Q: The target is an HMA domain-containing protein from Pseudomonadota.

Target sequence: MKLSIEDMSCEGCARSVTRAIQRVDPGAEVVVDRPGGTAEVTTAASGEALLAALAQAGYPSQILSR

Starting antibody Fv: VH: EVQLVESGGGLVQPGGSLRLSCAASGFTSRYRAMHWVRQAPGKGLEWVASIDRLEGANYYADSVKGRFTISADTSKNTAYLQMNSLRAEDTAVYYCAREELYTGIEYWGQGTLVTVSS VL: DIQMTQSPSSLSASVGDRVTITCRASQSIRNELAWYQQKPGKAPKLLIYSASTLQSGVPSRFSGSRSGTDFTLTISSLQPEDFATYYCQQEFGDSWTFGQGTKVEIK

Predicted complex (target, then binder):
């Protein structure tokens, strides 16, 4: 699953995004592309659950693929 | 019933050392982070140290870096704080604290008092 | 470490009053802010996480909000059991720093 994530320009943003995703699925594999504003996520969780958790952490996001 | 129990506090002279333990029981899931948070008598909360299991990393407040070491033994559900080169300003109640899901610190122990005095 | 500046340091209010406590972060922390209540001789209790999400079992009179790096805890109608000290805490970076606390006294 690939996500587009807004406002990832900060130091610590990759950590914050990763924590938000793993709040939903502790076993998720997350690879953050901070300059590109995307994350690749391997998870059993729904895309909707990830978008909600990211919004809760302050990161508006969208599903790009999968 | 979930529980965090700190132990190992006491009176120690400046320059001395103590090791605090935090035993966890009754939890059905793995923690995401464990913390030590202290509170000097009549003062506010001060974060001391954390283990973040996701990143496999340990973090320390500037006031304790190089003097304190946080560790955990997941097989015993126990976290530790090794405190070296203790100073009077380290006198506080030390709380063990646990985050299950990165949703803030849900679980706190009752605290253990460390007094650093000559 | 990220500094959290909390205000006021103390306040007095009557039962039924609307109470507002603020924290300002020294840099952007997104929504990664929690609020805690602490009563004398007790460990802190989590009230709100992610700036505005109410912890399970916390009364709905508590609410949180964010504007940039400014965060607000509101108690819409103060109750006798809300006499306590309140702390904000950030969990954004590689630190978990607290504000200085706000003591709320009733009457």

A: All structures here are computed, so every effect on binding is a prediction rather than a measurement.

Q: Numbering each chain sequentially, with H: for heavy, L: for light and no prefix for the target, what do L:G93E and L:D94W in CDR-L3 do?

A: They are predicted to weaken binding, so the starting design remains the incumbent. The backbone of L:G93 hydrogen-bonds to R19, while L:D94 only grazes R15. The variant has no reliable pose, so the cause is uncertain, though larger side chains may disturb the loop's fit.

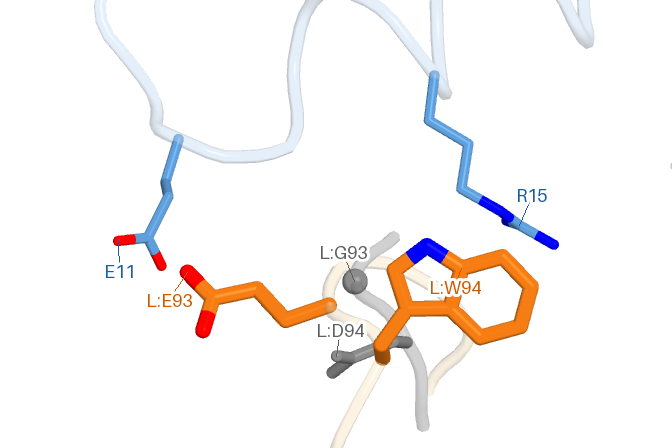
L:G93E and L:D94W are shown near E11 and R15, with old side chains gray, new ones orange and target residues blue. In every panel, a dashed line is a polar contact in that particular model; the text goes by what most predictions agree on, which may be fewer bonds.

Q: What about L:N31W, L:T53N and L:F92N, one in each light-chain loop?

A: This trial scores far below the incumbent. Originally, L:N31 and L:T53 hydrogen-bond to Q56, and L:F92 covers C10, G12, C13 and S16. A polar asparagine may cover that patch poorly, but the new contacts cannot be modelled with confidence.

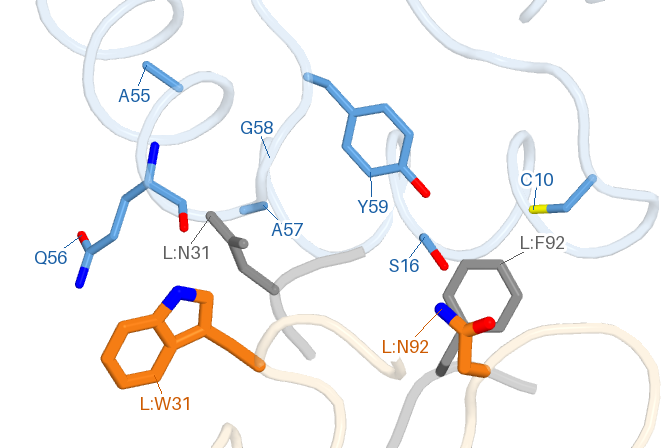
L:F92N and L:N31W appear with C10, S16 and the stretch from A55 to Y59.

Q: How does L:E32Q in CDR-L1 fare with L:F92I and L:W96Y in CDR-L3?

A: The set is predicted to strengthen binding greatly and becomes the incumbent. L:E32 hydrogen-bonds to S16; neutral L:Q32 instead rests against it and bonds to the A57 backbone. L:I92 keeps a hydrophobic cover over C10, G12 and S16, giving up C13. Where L:W96 only leans on R19, L:Y96 hydrogen-bonds to it.

Elsewhere, H:R32 gains bonds to the Q22 and R23 backbones, while H:Y102 loses its bond to R23. Better polar pairing may explain the gain, but no single mutation can take the credit.

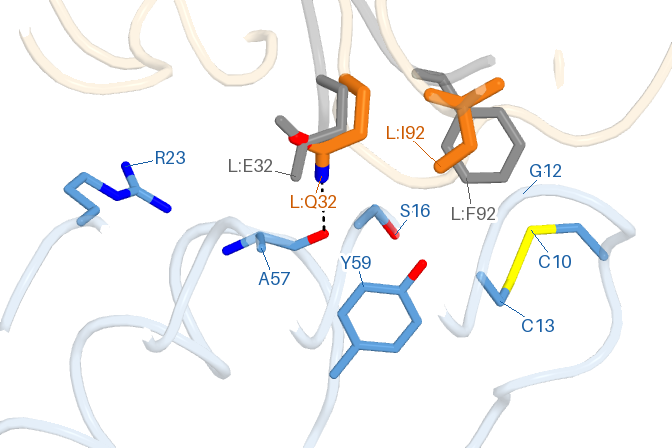
L:F92I and L:E32Q are drawn with C10, G12, C13, S16 and A57.

Q: What happens with H:Y59K in CDR-H2, L:R30T in CDR-L1 and L:S50R in CDR-L2?

A: They are predicted to destabilize the complex and are dropped. H:Y59 hydrogen-bonds to R15 and lies against it, whereas lysine brings a like charge close. L:R50 does the same near R23, and L:T30 loses the salt bridge from L:R30 to D7. Both repulsion and the missing bridge plausibly contribute.

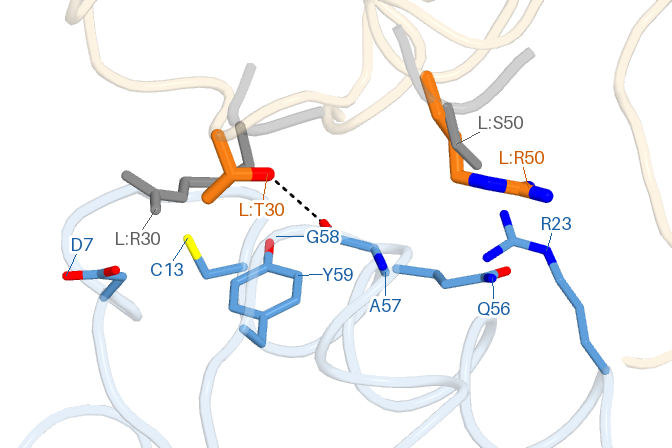
L:R30T and L:S50R are shown with D7, R23, Q56, A57 and Y59.

Q: And L:S28P in CDR-L1 with L:D94H in CDR-L3?

A: By the model, this variant is much less likely to bind, so the incumbent stays. Either residue at L:28 just brushes C10. L:H94 gains packing and a hydrogen bond with R15, and heavy-chain salt bridges form, although H:R32 loses its hold on Q22, R23 and P26. These mixed changes do not explain so large a drop.

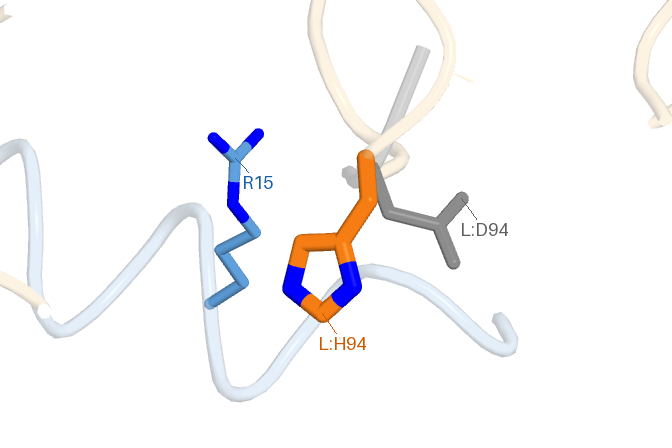
L:D94H is shown beside R15.

Q: What do H:L101I and H:Y102H do in CDR-H3?

A: They are predicted to boost binding and are carried forward. H:L101 hardly reaches R23, but branched H:I101 settles against P26. H:Y102 lies on R19, whereas the smaller H:H102 hydrogen-bonds to the R23 backbone. H:R32 also shifts, resting on R19 despite their like charges and bonding to Q22. The loop may now fit the end of this helix more closely.

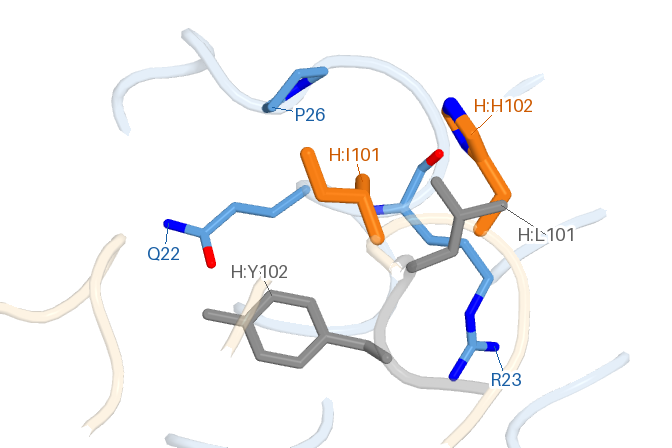
H:Y102H and H:L101I appear with Q22, R23 and P26, the old binder overlaid on the new pose.

Q: How about H:R30S and H:A33G in CDR-H1, plus H:E55L in CDR-H2?

A: This trial scores above the incumbent and replaces it. Neither CDR-H1 position touches the target steadily, before or after. H:L55 trades the glutamate's salt bridge to R15 for broader packing across R15, T18 and R19, and H:D52 also loses its bridge to R15. Leucine probably suits the nonpolar stems of these arginines, although the other mutations could act indirectly.

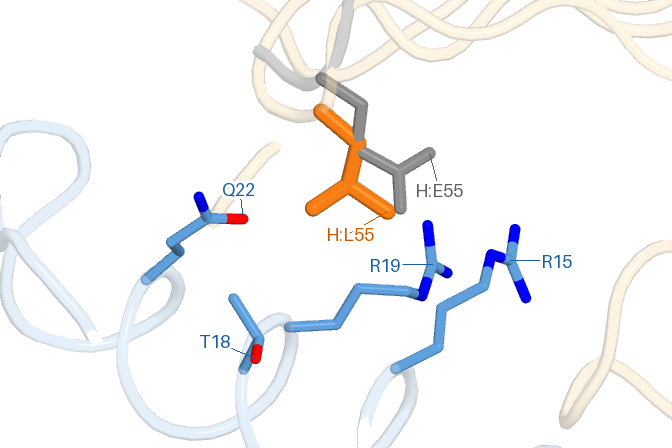
H:E55L is drawn with R15, T18, R19 and Q22.

Q: What comes of H:D52Q in CDR-H2 with L:S28I in CDR-L1?

A: The pair is predicted to diminish binding sharply and is not kept. H:D52 forms a salt bridge with R19, which neutral glutamine cannot reproduce, while L:S28 is peripheral, near C10. The lost charge is the likelier cause, but there is no dependable pose to check.

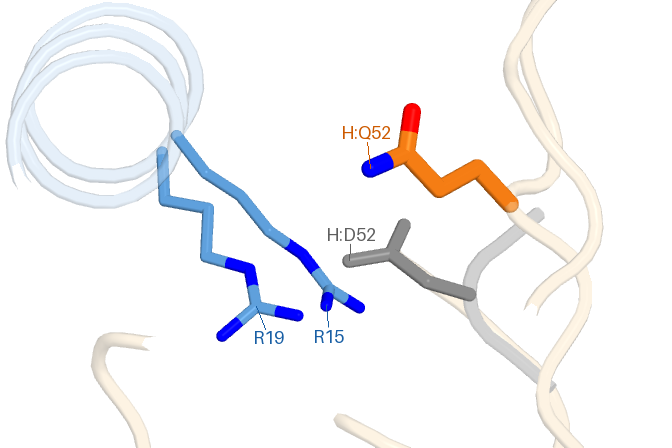
H:D52Q is shown with R15 and R19.

Q: And H:I101V in CDR-H3 with L:Y96D in CDR-L3?

A: They score far below the incumbent, which stands. The shorter H:V101 keeps contact with R23 but loses P26. L:Y96 hydrogen-bonds to R15 and R19, whereas L:D96 makes no lasting contact. Aspartate has a complementary charge but may lack the reach.

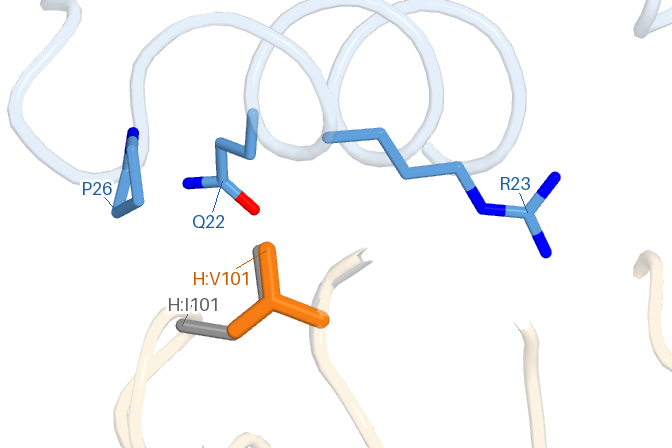
H:I101V appears with Q22, R23 and P26.

Q: What is the effect of H:R32Y in CDR-H1, L:R30N in CDR-L1 and L:I92L in CDR-L3?

A: They are predicted to destabilize the complex severely and are discarded. H:Y32 contacts R19 and R23 but loses the hydrogen bond to Q22. L:N30 bonds to the D7 backbone in place of the salt bridge. L:L92 still covers C10 and G12 but lets go of S16 and R15. The bridge from H:D52 to R19 also disappears, and new contacts elsewhere apparently fail to compensate.

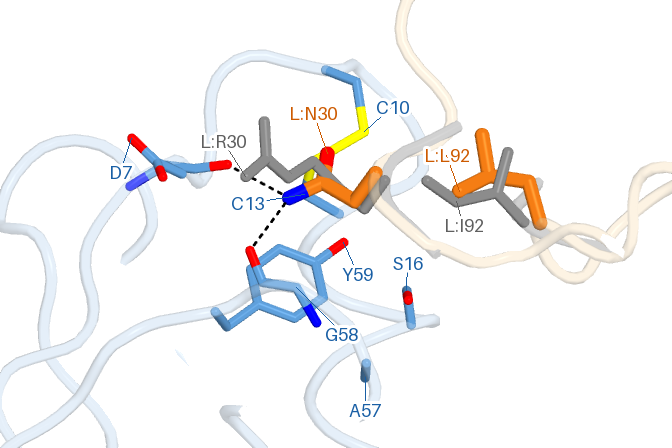
L:R30N and L:I92L are drawn with D7, C10, S16, G58 and Y59.

Q: How do L:N31L, L:T53L and L:Y96R fare across the light-chain loops?

A: The model makes this design far less likely to bind, and the incumbent holds. The leucines touch the target but lack the side-chain hydrogen bonds that L:N31 and L:T53 make to Q56. L:R96 replaces tyrosine's bonds with a positive charge near R19, which also loses its bridge to H:D52. Lost polar pairing and repulsion may both matter.

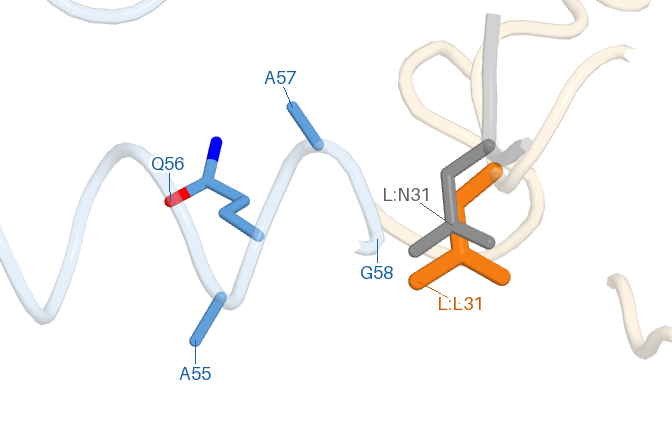
L:N31L is shown with A55, Q56, A57 and G58.

Q: What about H:R32G, H:D52S and H:H102Q, one in each heavy-chain loop?

A: Binding is predicted to weaken greatly, so none is retained. In the incumbent, H:R32 bonds to Q22 and the R19 backbone, H:D52 pairs with R19, and H:H102 bonds to the R23 backbone. Changing them together may loosen the grip on that helix, though the variant's placement is uncertain.

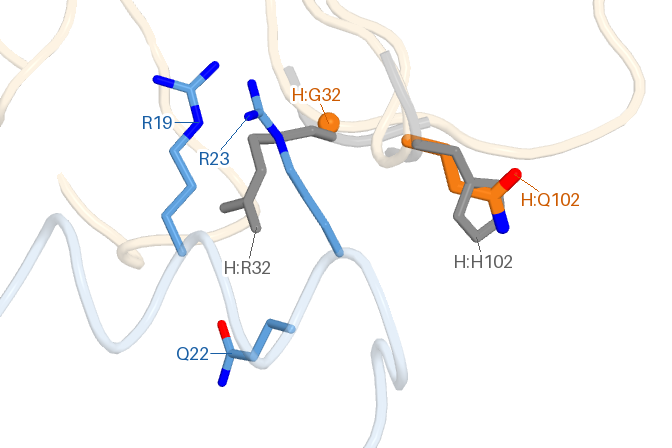
H:R32G and H:H102Q appear with R19, Q22 and R23.

Q: And L:R30I and L:N31Y in CDR-L1 with L:D94Q in CDR-L3?

A: This trial scores far below the incumbent and is set aside. L:I30 and L:Y31 still lie along A57 to Y59, but the D7 salt bridge and the hydrogen bonds to the Q56, A57 and G58 backbones vanish. L:D94 has no stable contact, and L:Q94 only skims R15. Packing alone seems a poor substitute along this exposed backbone.

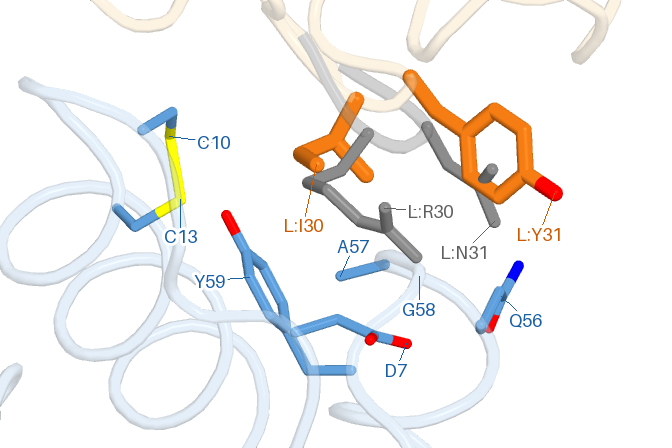
L:R30I and L:N31Y are drawn with D7 and the stretch from Q56 to Y59.

Q: What do H:E99P in CDR-H3 and L:Y96E in CDR-L3 do?

A: They are predicted to diminish binding steeply, leaving the incumbent in place. They remove the H:E99 salt bridge to R19 and the tyrosine that bonds to R15 and R19. Proline might also distort the loop, but no trustworthy pose emerges.

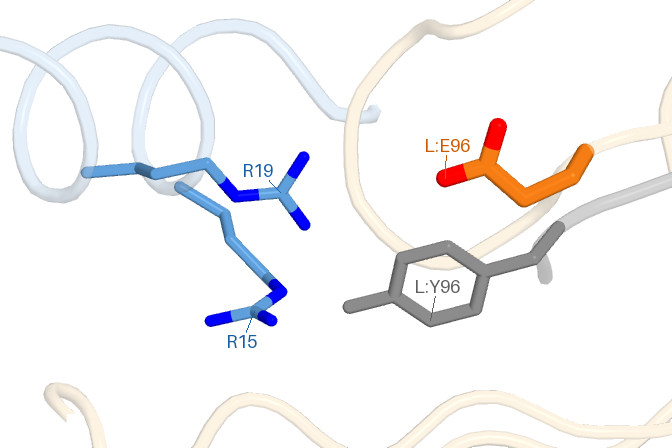
L:Y96E is shown with R15 and R19.

Q: What if H:R32Y and L:I92L are made while L:R30 is left alone?

A: The pair also scores far below the incumbent, so a large loss does not require L:R30N. The bonds from H:R32 to R19 and Q22, or the fit of L:I92 against C10, G12 and S16, may be hard to replace. The new pose is unreliable, and the mutations' effects cannot be separated.

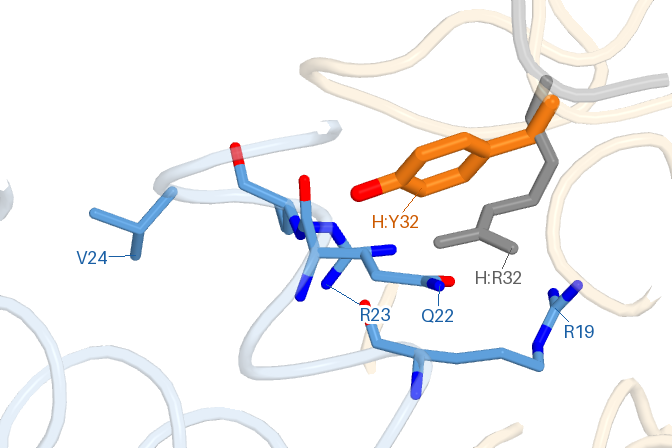
H:R32Y appears with R19, Q22, R23 and V24, the variant overlaid on the earlier design's pose.

Q: Which design is best overall?

A: The incumbent carrying L:E32Q, L:F92I, L:W96Y, H:L101I, H:Y102H, H:R30S, H:A33G and H:E55L. It scores far above the start, and its interface is predicted with confidence.

Final sequence: VH: EVQLVESGGGLVQPGGSLRLSCAASGFTSSYRGMHWVRQAPGKGLEWVASIDRLLGANYYADSVKGRFTISADTSKNTAYLQMNSLRAEDTAVYYCAREEIHTGIEYWGQGTLVTVSS VL: DIQMTQSPSSLSASVGDRVTITCRASQSIRNQLAWYQQKPGKAPKLLIYSASTLQSGVPSRFSGSRSGTDFTLTISSLQPEDFATYYCQQEIGDSYTFGQGTKVEIK

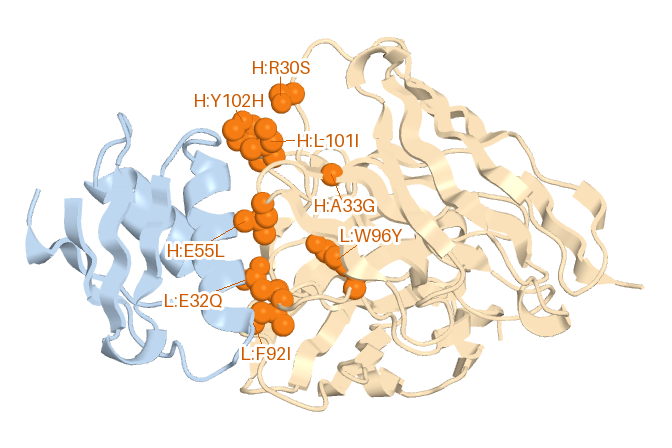
The whole final complex shows the target in pale blue and the binder in pale orange, with side chains that differ from the start as orange spheres.

Q: What does this target want from a binder?

A: The predictions favor surrounding R15 and R19 with mixed chemistry: acids at H:52 and H:99, hydrogen-bonding tyrosines at H:59 and L:96, and leucine at H:55. Toward Q22, R23 and P26, they favor arginine at H:32, isoleucine at H:101 and histidine at H:102.

On the light chain, they favor arginine at L:30 for D7, neutral polar residues at L:31, L:32 and L:53 for Q56 and A57, and isoleucine at L:92 over C10, G12 and S16.

They disfavor new positive charges near the target's arginines, removing the acids that pair with R19, charged residues at L:96, and trading the hydrogen bonds along Q56 to G58 for hydrophobic bulk. Since every trial combines mutations, each preference for a single position remains an inference.